# Side-chain substitutions in a minibinder against the toxin RelG

RelG is an actinomycete toxin of the RelE family. The target sequence, which may cover only one domain, and the starting 87-residue minibinder are as follows.

Target: MSELPWKVELTPGARRDLGRLPENVAWAAMTFVTERLPVNPYRIGKPLNDPYAHLRSARMGHYRVLYRIDEDRGAVYVVAIRPRSDVYGIH

Starting binder: EEEDFKFDYNEEPYSSDPKEFRKLLDRHIDLLSNGEEWTEKSLEEKLKLLKKIYRFLKRTGSASKEVLKHFERQIKYVKKMLKEKKQ

The two are predicted to dock like this:
């Protein structure tokens, strides 16, 4: 039985990413971040390699969702939603 | 390899109503940020928005059947929460 769901917030960059996706992908991404990501953000994705280990990546078809977990706030912050070949190019 | 979140994508290019798409998407994102403090009023607003998105998706063909089913579940869930709040 879930105690409390994680809050989900989108950074300005992630919000921008959503607006640039094909419409069908944008809706899938919103579904993923509202239905799957907040259930168990530790299991749905894995940490990136150093020096980006504070970020986690989850797969959504041909895309990856980059996020970080803020336990103090009880929130998951979605940082980027990118094609899998481009996820590490956020710098 | 990491676990994939499977969605059946409609990958055909198609035109839709880009102004309405953007408006609905932005509103959906805005309501995501308020998820913890659901009042009767905020639940009613969420339900209206979810129904509007669902109708938009059906009209335009912008989403796969699995995304449509997700919105159907969300609508049912919000209706249930709203009914419980009114009692």
């Amino acid at each position: 039985m879930s105690e409390l769901p994680w809050k989900v917030e989108l950074t300005p960059g992630a919000r921008r990413d959503l607006g640039r996706l094909p419409e069908n992908v944008a809706w899938a991404a919103m579904t993923f971040v509202t239905e799957r990501l907040p259930v168990n953000p530790y299991r749905i994705g894995k940490p990136l390699n150093d020096p980006y280990a504070h970020l986690r990546s989850a797969r959504m078809g041909h895309y990856r969702v980059l996020y970080r977990i803020d336990e103090d706030r009880g929130a998951v912050y979605v940082v980027a939603i990118r094609p899998r070949s481009d996820v590490y190019g956020i710098h | 390899e990491e676990e994939d979140f499977k969605f059946d994508y409609n990958e055909e290019p198609y035109s839709s109503d880009p102004k309405e798409f953007r408006k609905l998407l932005d509103r959906h994102i805005d309501l995501l940020s308020n998820g913890e403090e659901w009042t009767e009023k905020s639940l009613e607003e969420k339900l209206k928005l979810l129904k509007k998105i669902y109708r938009f998706l059906k009209r335009t063909g912008s989403a796969s059947k699995e995304v449509l089913k997700h919105f159907e579940r969300q609508i049912k869930y919000v209706k249930k929460m709203l009914k419980e709040k009114k009692q």

The site centres on a helical stretch of RelG from Glu23 to Arg36, which presents Trp27, Met30, Thr31 and Glu35. Beside it lie Arg15 and Leu18 on another helix, a strand bearing Leu10, and the region around Gly61. The binder meets this surface with its N-terminal loop and three helices.

All structures and changes in binding described here are computed, and none is measured in the laboratory. Each mutant is compared with the parent sequence, meaning the best design up to that point.

## Pro13Lys and Ser62Val

With Pro13Lys and Ser62Val together, the modelled interface improves. Pro13, in the binder's N-terminal loop, has no steady target contact, whereas Lys13 packs against RelG Asn24 and makes backbone hydrogen bonds with Glu23 and Asn24. Binder residues 12 and 14 gain contact with RelG Pro22, and a backbone hydrogen bond to Asn24 passes from Asn10 to Glu11. Val62, like the serine it replaces, only grazes the target. Removing proline frees a backbone amide and may let the loop settle, although neither substitution is tested alone. Both enter the parent sequence.

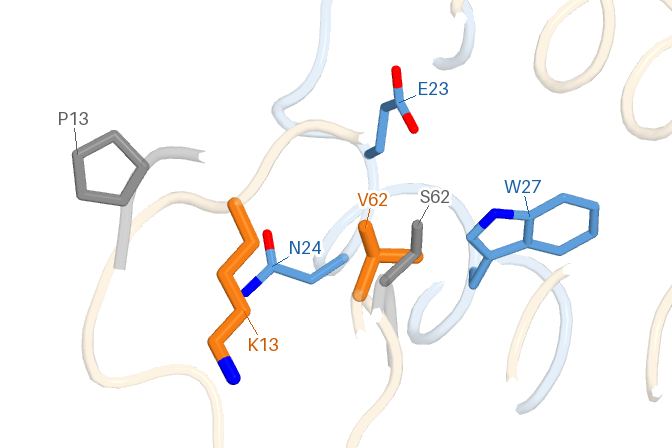
Pro13Lys and Ser62Val near RelG Glu23, Asn24 and Trp27, with old side chains in gray, new ones in orange and target residues in blue. These views use one predicted model apiece and draw its polar contacts as dashes; a bond that most other predictions lack is treated as absent in the text.

## Phe5Met and Glu12Arg

The loop substitutions Phe5Met and Glu12Arg leave predicted binding essentially unchanged. Met5 keeps the phenylalanine's contacts with RelG Phe32 and Arg36 but loses Thr31. Residue 12 lies against RelG Pro22 with either charge, suggesting that charge matters little there. The parent sequence is retained.

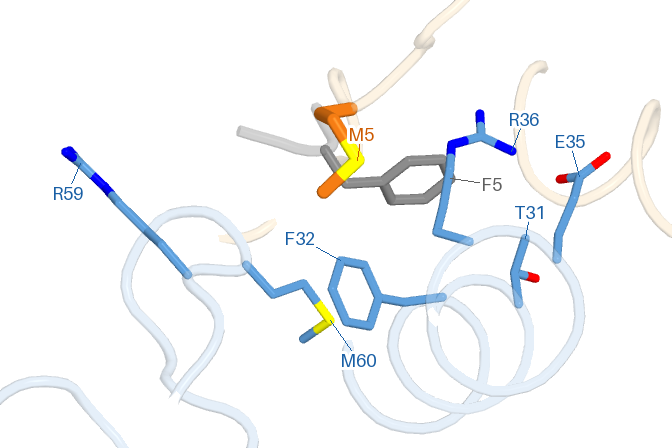
Phe5Met beside RelG Thr31, Phe32 and Arg36.

## His70Arg

His70Arg is predicted to destabilize the complex severely. On the binder's third helix, His70 packs against RelG Thr31 and Glu35 and hydrogen-bonds to the latter; the mutant has no reliable binding pose. Arginine could in principle pair with Glu35, but its long chain probably fits poorly where the compact ring sits. His70 stays.

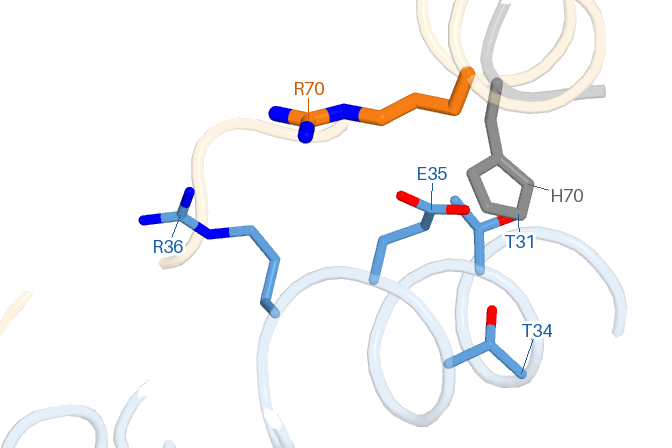
His70Arg with RelG Thr31, Thr34, Glu35 and Arg36.

## Glu3Ser and Leu25Val

The mutant carrying Glu3Ser and Leu25Val is predicted to bind far worse and is discarded. Glu3 merely brushes RelG Arg36, while Leu25, on the first helix, contacts RelG Leu18, Trp27 and Met30. The mutant cannot be placed with confidence. Valine's shorter reach into this hydrophobic patch is the likelier cause, though the pair cannot be separated.

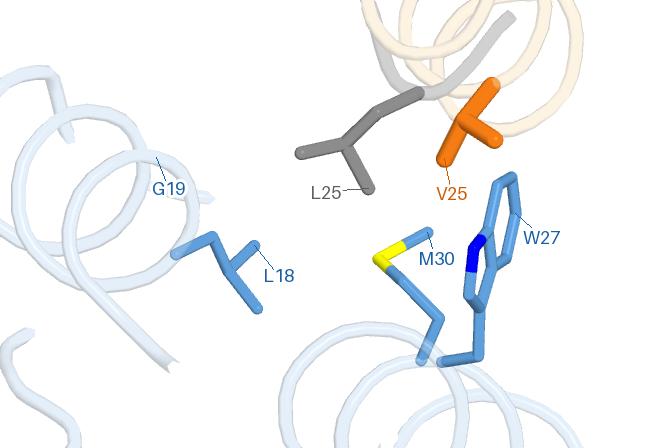
Leu25Val with RelG Leu18, Trp27 and Met30, superimposed on the parent's pose.

## Leu24Glu

For Leu24Glu, the predicted effect is strongly negative. Leu24 of the first helix rests on RelG Trp27, which binder residues from all three helices surround. With glutamate, no dependable pose emerges, plausibly because a carboxylate is costly to bury in this nonpolar cluster. The leucine is kept.

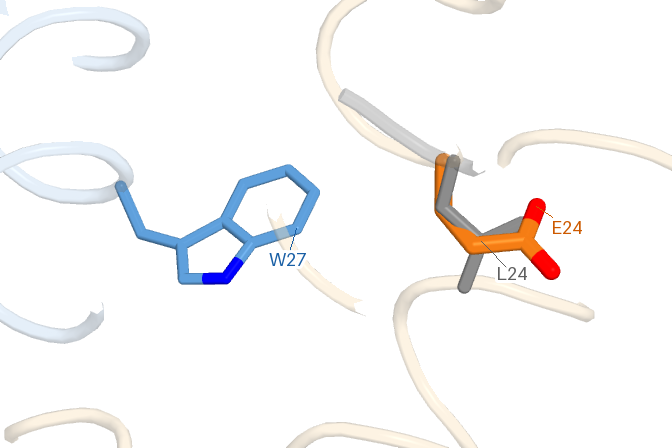
Leu24Glu and RelG Trp27, superimposed on the parent's pose.

## Tyr9Met

Tyr9Met is expected to reduce affinity sharply. The loop residue Tyr9 packs against RelG Val25, and the mutant's placement is uncertain. A flexible methionine may be unable to brace the loop as a rigid, flat ring does. The substitution is dropped.

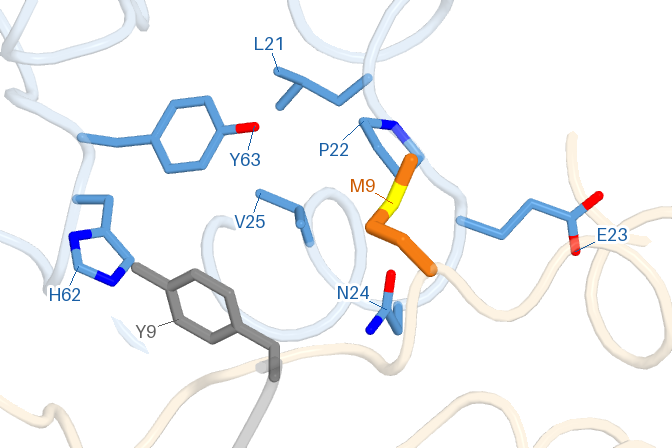
Tyr9Met near RelG Val25, His62 and Tyr63, superimposed on the parent's pose.

## Phe7Lys and Tyr9Phe

When Phe7Lys is combined with Tyr9Phe, the modelled interface deteriorates greatly. In the parent sequence, Phe7 covers RelG Ala28 and Thr31, and Tyr9 meets Val25; the mutant adopts no well-defined pose. Exchanging a ring for a charged chain is more drastic than removing a hydroxyl, but this mutant alone cannot apportion the loss. Neither substitution is kept.

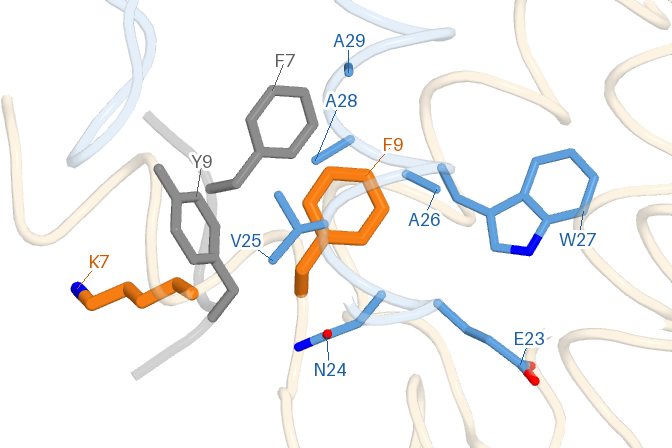
Phe7Lys and Tyr9Phe near RelG Val25 and Ala28, superimposed on the parent's pose.

## Glu3Arg and Phe7Tyr

Glu3Arg with Phe7Tyr has a neutral predicted effect. Residue 3 remains peripheral, now grazing RelG Arg59 instead of Arg36. Tyr7 covers RelG Ala28 and Thr31 just as phenylalanine does, so this surface appears to accept either ring. The parent sequence stands.

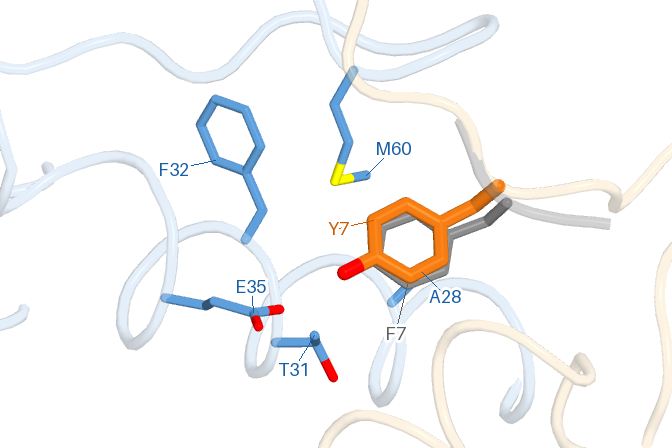
Phe7Tyr beside RelG Ala28, Thr31 and Phe32.

## Glu66Tyr

Glu66Tyr is predicted to stabilize the complex. Glu66, on the third helix, makes no lasting target contact, but Tyr66 packs against RelG Thr31 and hydrogen-bonds to Glu35. The binder's His70 gives up its own bond to Glu35, while Phe7 gains contact with RelG Phe32. The benefit may come from added packing and from replacing an acid near Glu35 with a hydrogen-bond donor. This mutant becomes the parent sequence.

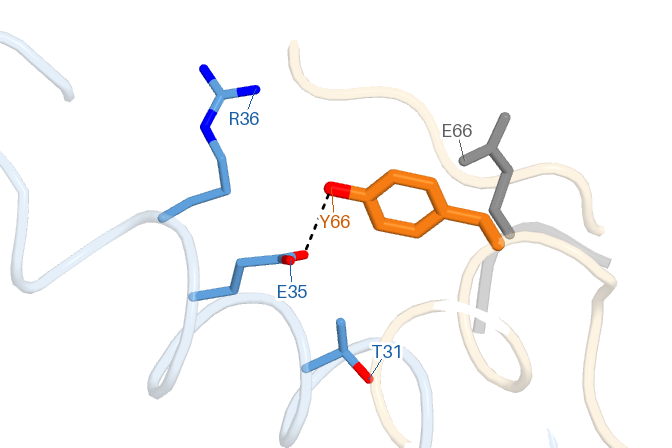
Glu66Tyr with RelG Thr31, Glu35 and Arg36.

## Leu24Val

Leu24Val has a large negative predicted effect and is rejected. The leucine lies against RelG Trp27, whereas the valine mutant yields no trustworthy pose. Since glutamate is also unfavorable here, the position seems to need leucine's length and shape as well as its hydrophobicity. Valine's lower helix propensity may contribute.

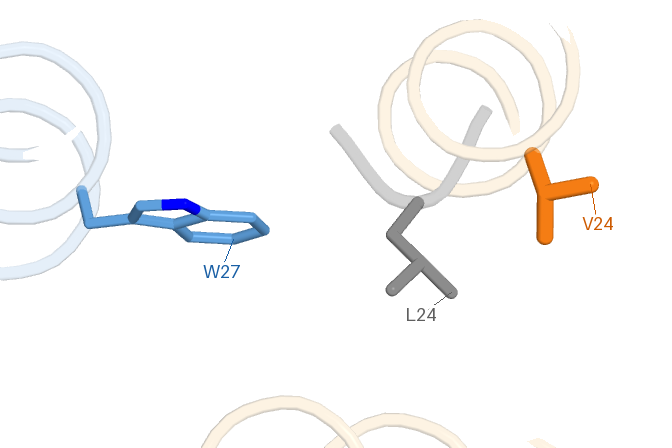
Leu24Val and RelG Trp27, superimposed on the parent's pose.

## Glu1Trp and Leu25Glu

Together, Glu1Trp and Leu25Glu are expected to reduce affinity drastically. The terminal Glu1 only skims RelG Arg43 and Lys46, while Leu25 sits against Leu18 and Met30. The mutant's binding mode is unresolved. A charge in that hydrophobic patch is the probable cause, although Leu25 is again not changed alone. The pair is set aside.

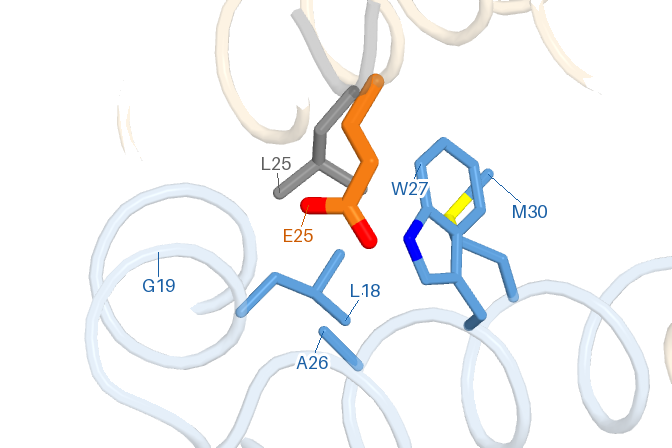
Leu25Glu with RelG Leu18, Trp27 and Met30, superimposed on the parent's pose.

## Glu2Asp and Ile29Pro

Glu2Asp and Ile29Pro give a mutant predicted to bind much worse. Glu2 contacts RelG Lys46, and Ile29, on the first helix, nestles among RelG Leu10, Arg15, Leu18 and Met30. No convincing pose remains. Proline probably both distorts the helix and removes this packing, though a contribution from Asp2 cannot be excluded. The parent sequence is unaltered.

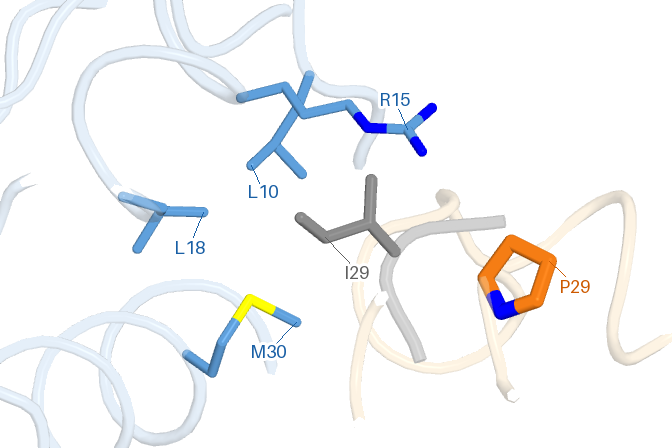
Ile29Pro among RelG Leu10, Arg15, Leu18 and Met30, superimposed on the parent's pose.

## Ser33Asn

Ser33Asn is expected to enhance affinity. Ser33, on the first helix, has no consistent partner, whereas Asn33 packs against RelG Glu9 and hydrogen-bonds to the backbone of Leu10. The longer amide side chain apparently reaches a strand edge that serine cannot. The binder's Leu32 also gains RelG Val8, and Tyr9 exchanges contact with Ala28 for Gly61. Asn33 joins the parent sequence.

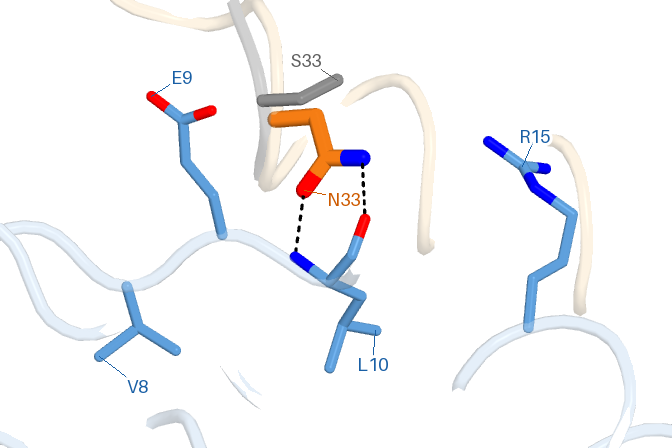
Ser33Asn beside RelG Val8, Glu9 and Leu10.

## Tyr9Phe

On its own, Tyr9Phe makes no appreciable difference to predicted binding. Tyr9 now packs against RelG Val25, Gly61 and Tyr63 and hydrogen-bonds to the backbone of Met60, Gly61 and His62. Phe9 lacks these bonds but packs against Val25, Ala28, Met60 and Gly61. Considered alongside Tyr9Met, this suggests that the ring matters more than the hydroxyl. It also points to Phe7Lys as the damaging half of the earlier pair, although the parent sequence has since changed. Tyr9 is retained.

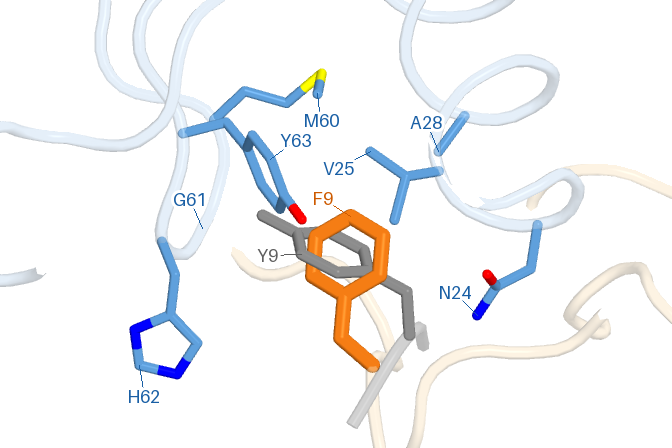
Tyr9Phe with RelG Val25, Ala28, Met60, Gly61, His62 and Tyr63.

## Arg73Lys

The Arg73Lys mutant is predicted to bind about as well as the parent sequence. Both residues form a salt bridge from the third helix to RelG Glu35, so either positive side chain seems adequate. Arg73 remains.

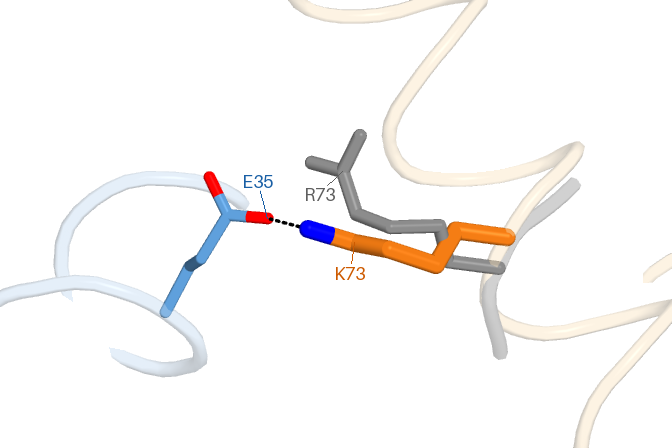
Arg73Lys and RelG Glu35.

## Asn10Glu

With Asn10Glu, the modelled interface holds steady. Neither side chain at this loop position contacts RelG persistently, which probably explains the tolerance. The substitution is not adopted.

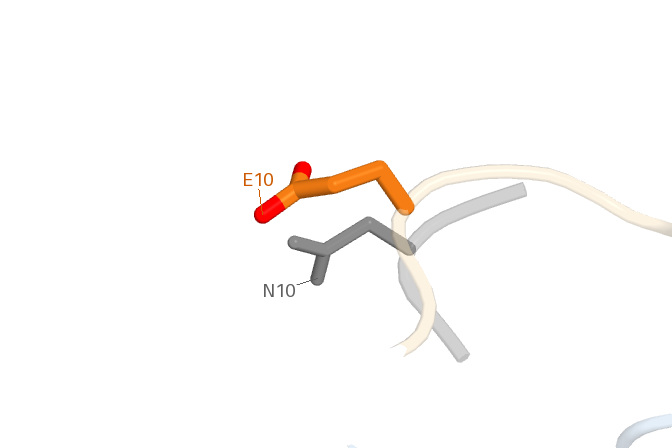
Asn10Glu, with no target residue close enough to be drawn.

## The final design and the preferences of RelG

The best design carries Pro13Lys, Ser33Asn, Ser62Val and Glu66Tyr. It is predicted to bind far better than the starting design, and its interface is modelled with confidence.

Final binder: EEEDFKFDYNEEKYSSDPKEFRKLLDRHIDLLNNGEEWTEKSLEEKLKLLKKIYRFLKRTGVASKYVLKHFERQIKYVKKMLKEKKQ

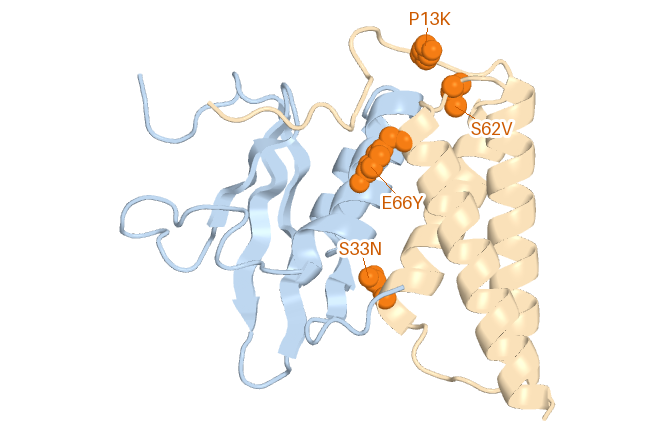
The final complex, with RelG in pale blue, the binder in pale orange and the substituted side chains as orange spheres.

The predictions favor a closely fitted hydrophobic core. Binder Leu24 meets RelG Trp27 alongside Phe21, Ile53, Leu57, Val67 and Phe71, while Leu25 and Ile29 cover RelG Leu18 and Met30. In the loop, aromatic rings are preferred at positions 7 and 9, facing RelG Ala28 and Val25 respectively, with the hydroxyl apparently optional.

Around this core, the models favor specific polar partners. Tyr66, the compact His70 and a positive residue at 73 suit RelG Thr31 and Glu35. Asn33 suits the exposed backbone of RelG Leu10, and Lys13, introduced together with Val62, lays the loop backbone against Glu23 and Asn24. Binder Asp26 and Asp30 form salt bridges with RelG Arg15, although their importance is untested.

Positions 3, 5, 10 and 12 appear more permissive. The predictions argue against shortening or charging the core leucines, placing proline in the first helix, removing the ring at position 7 or 9, and replacing His70 with arginine.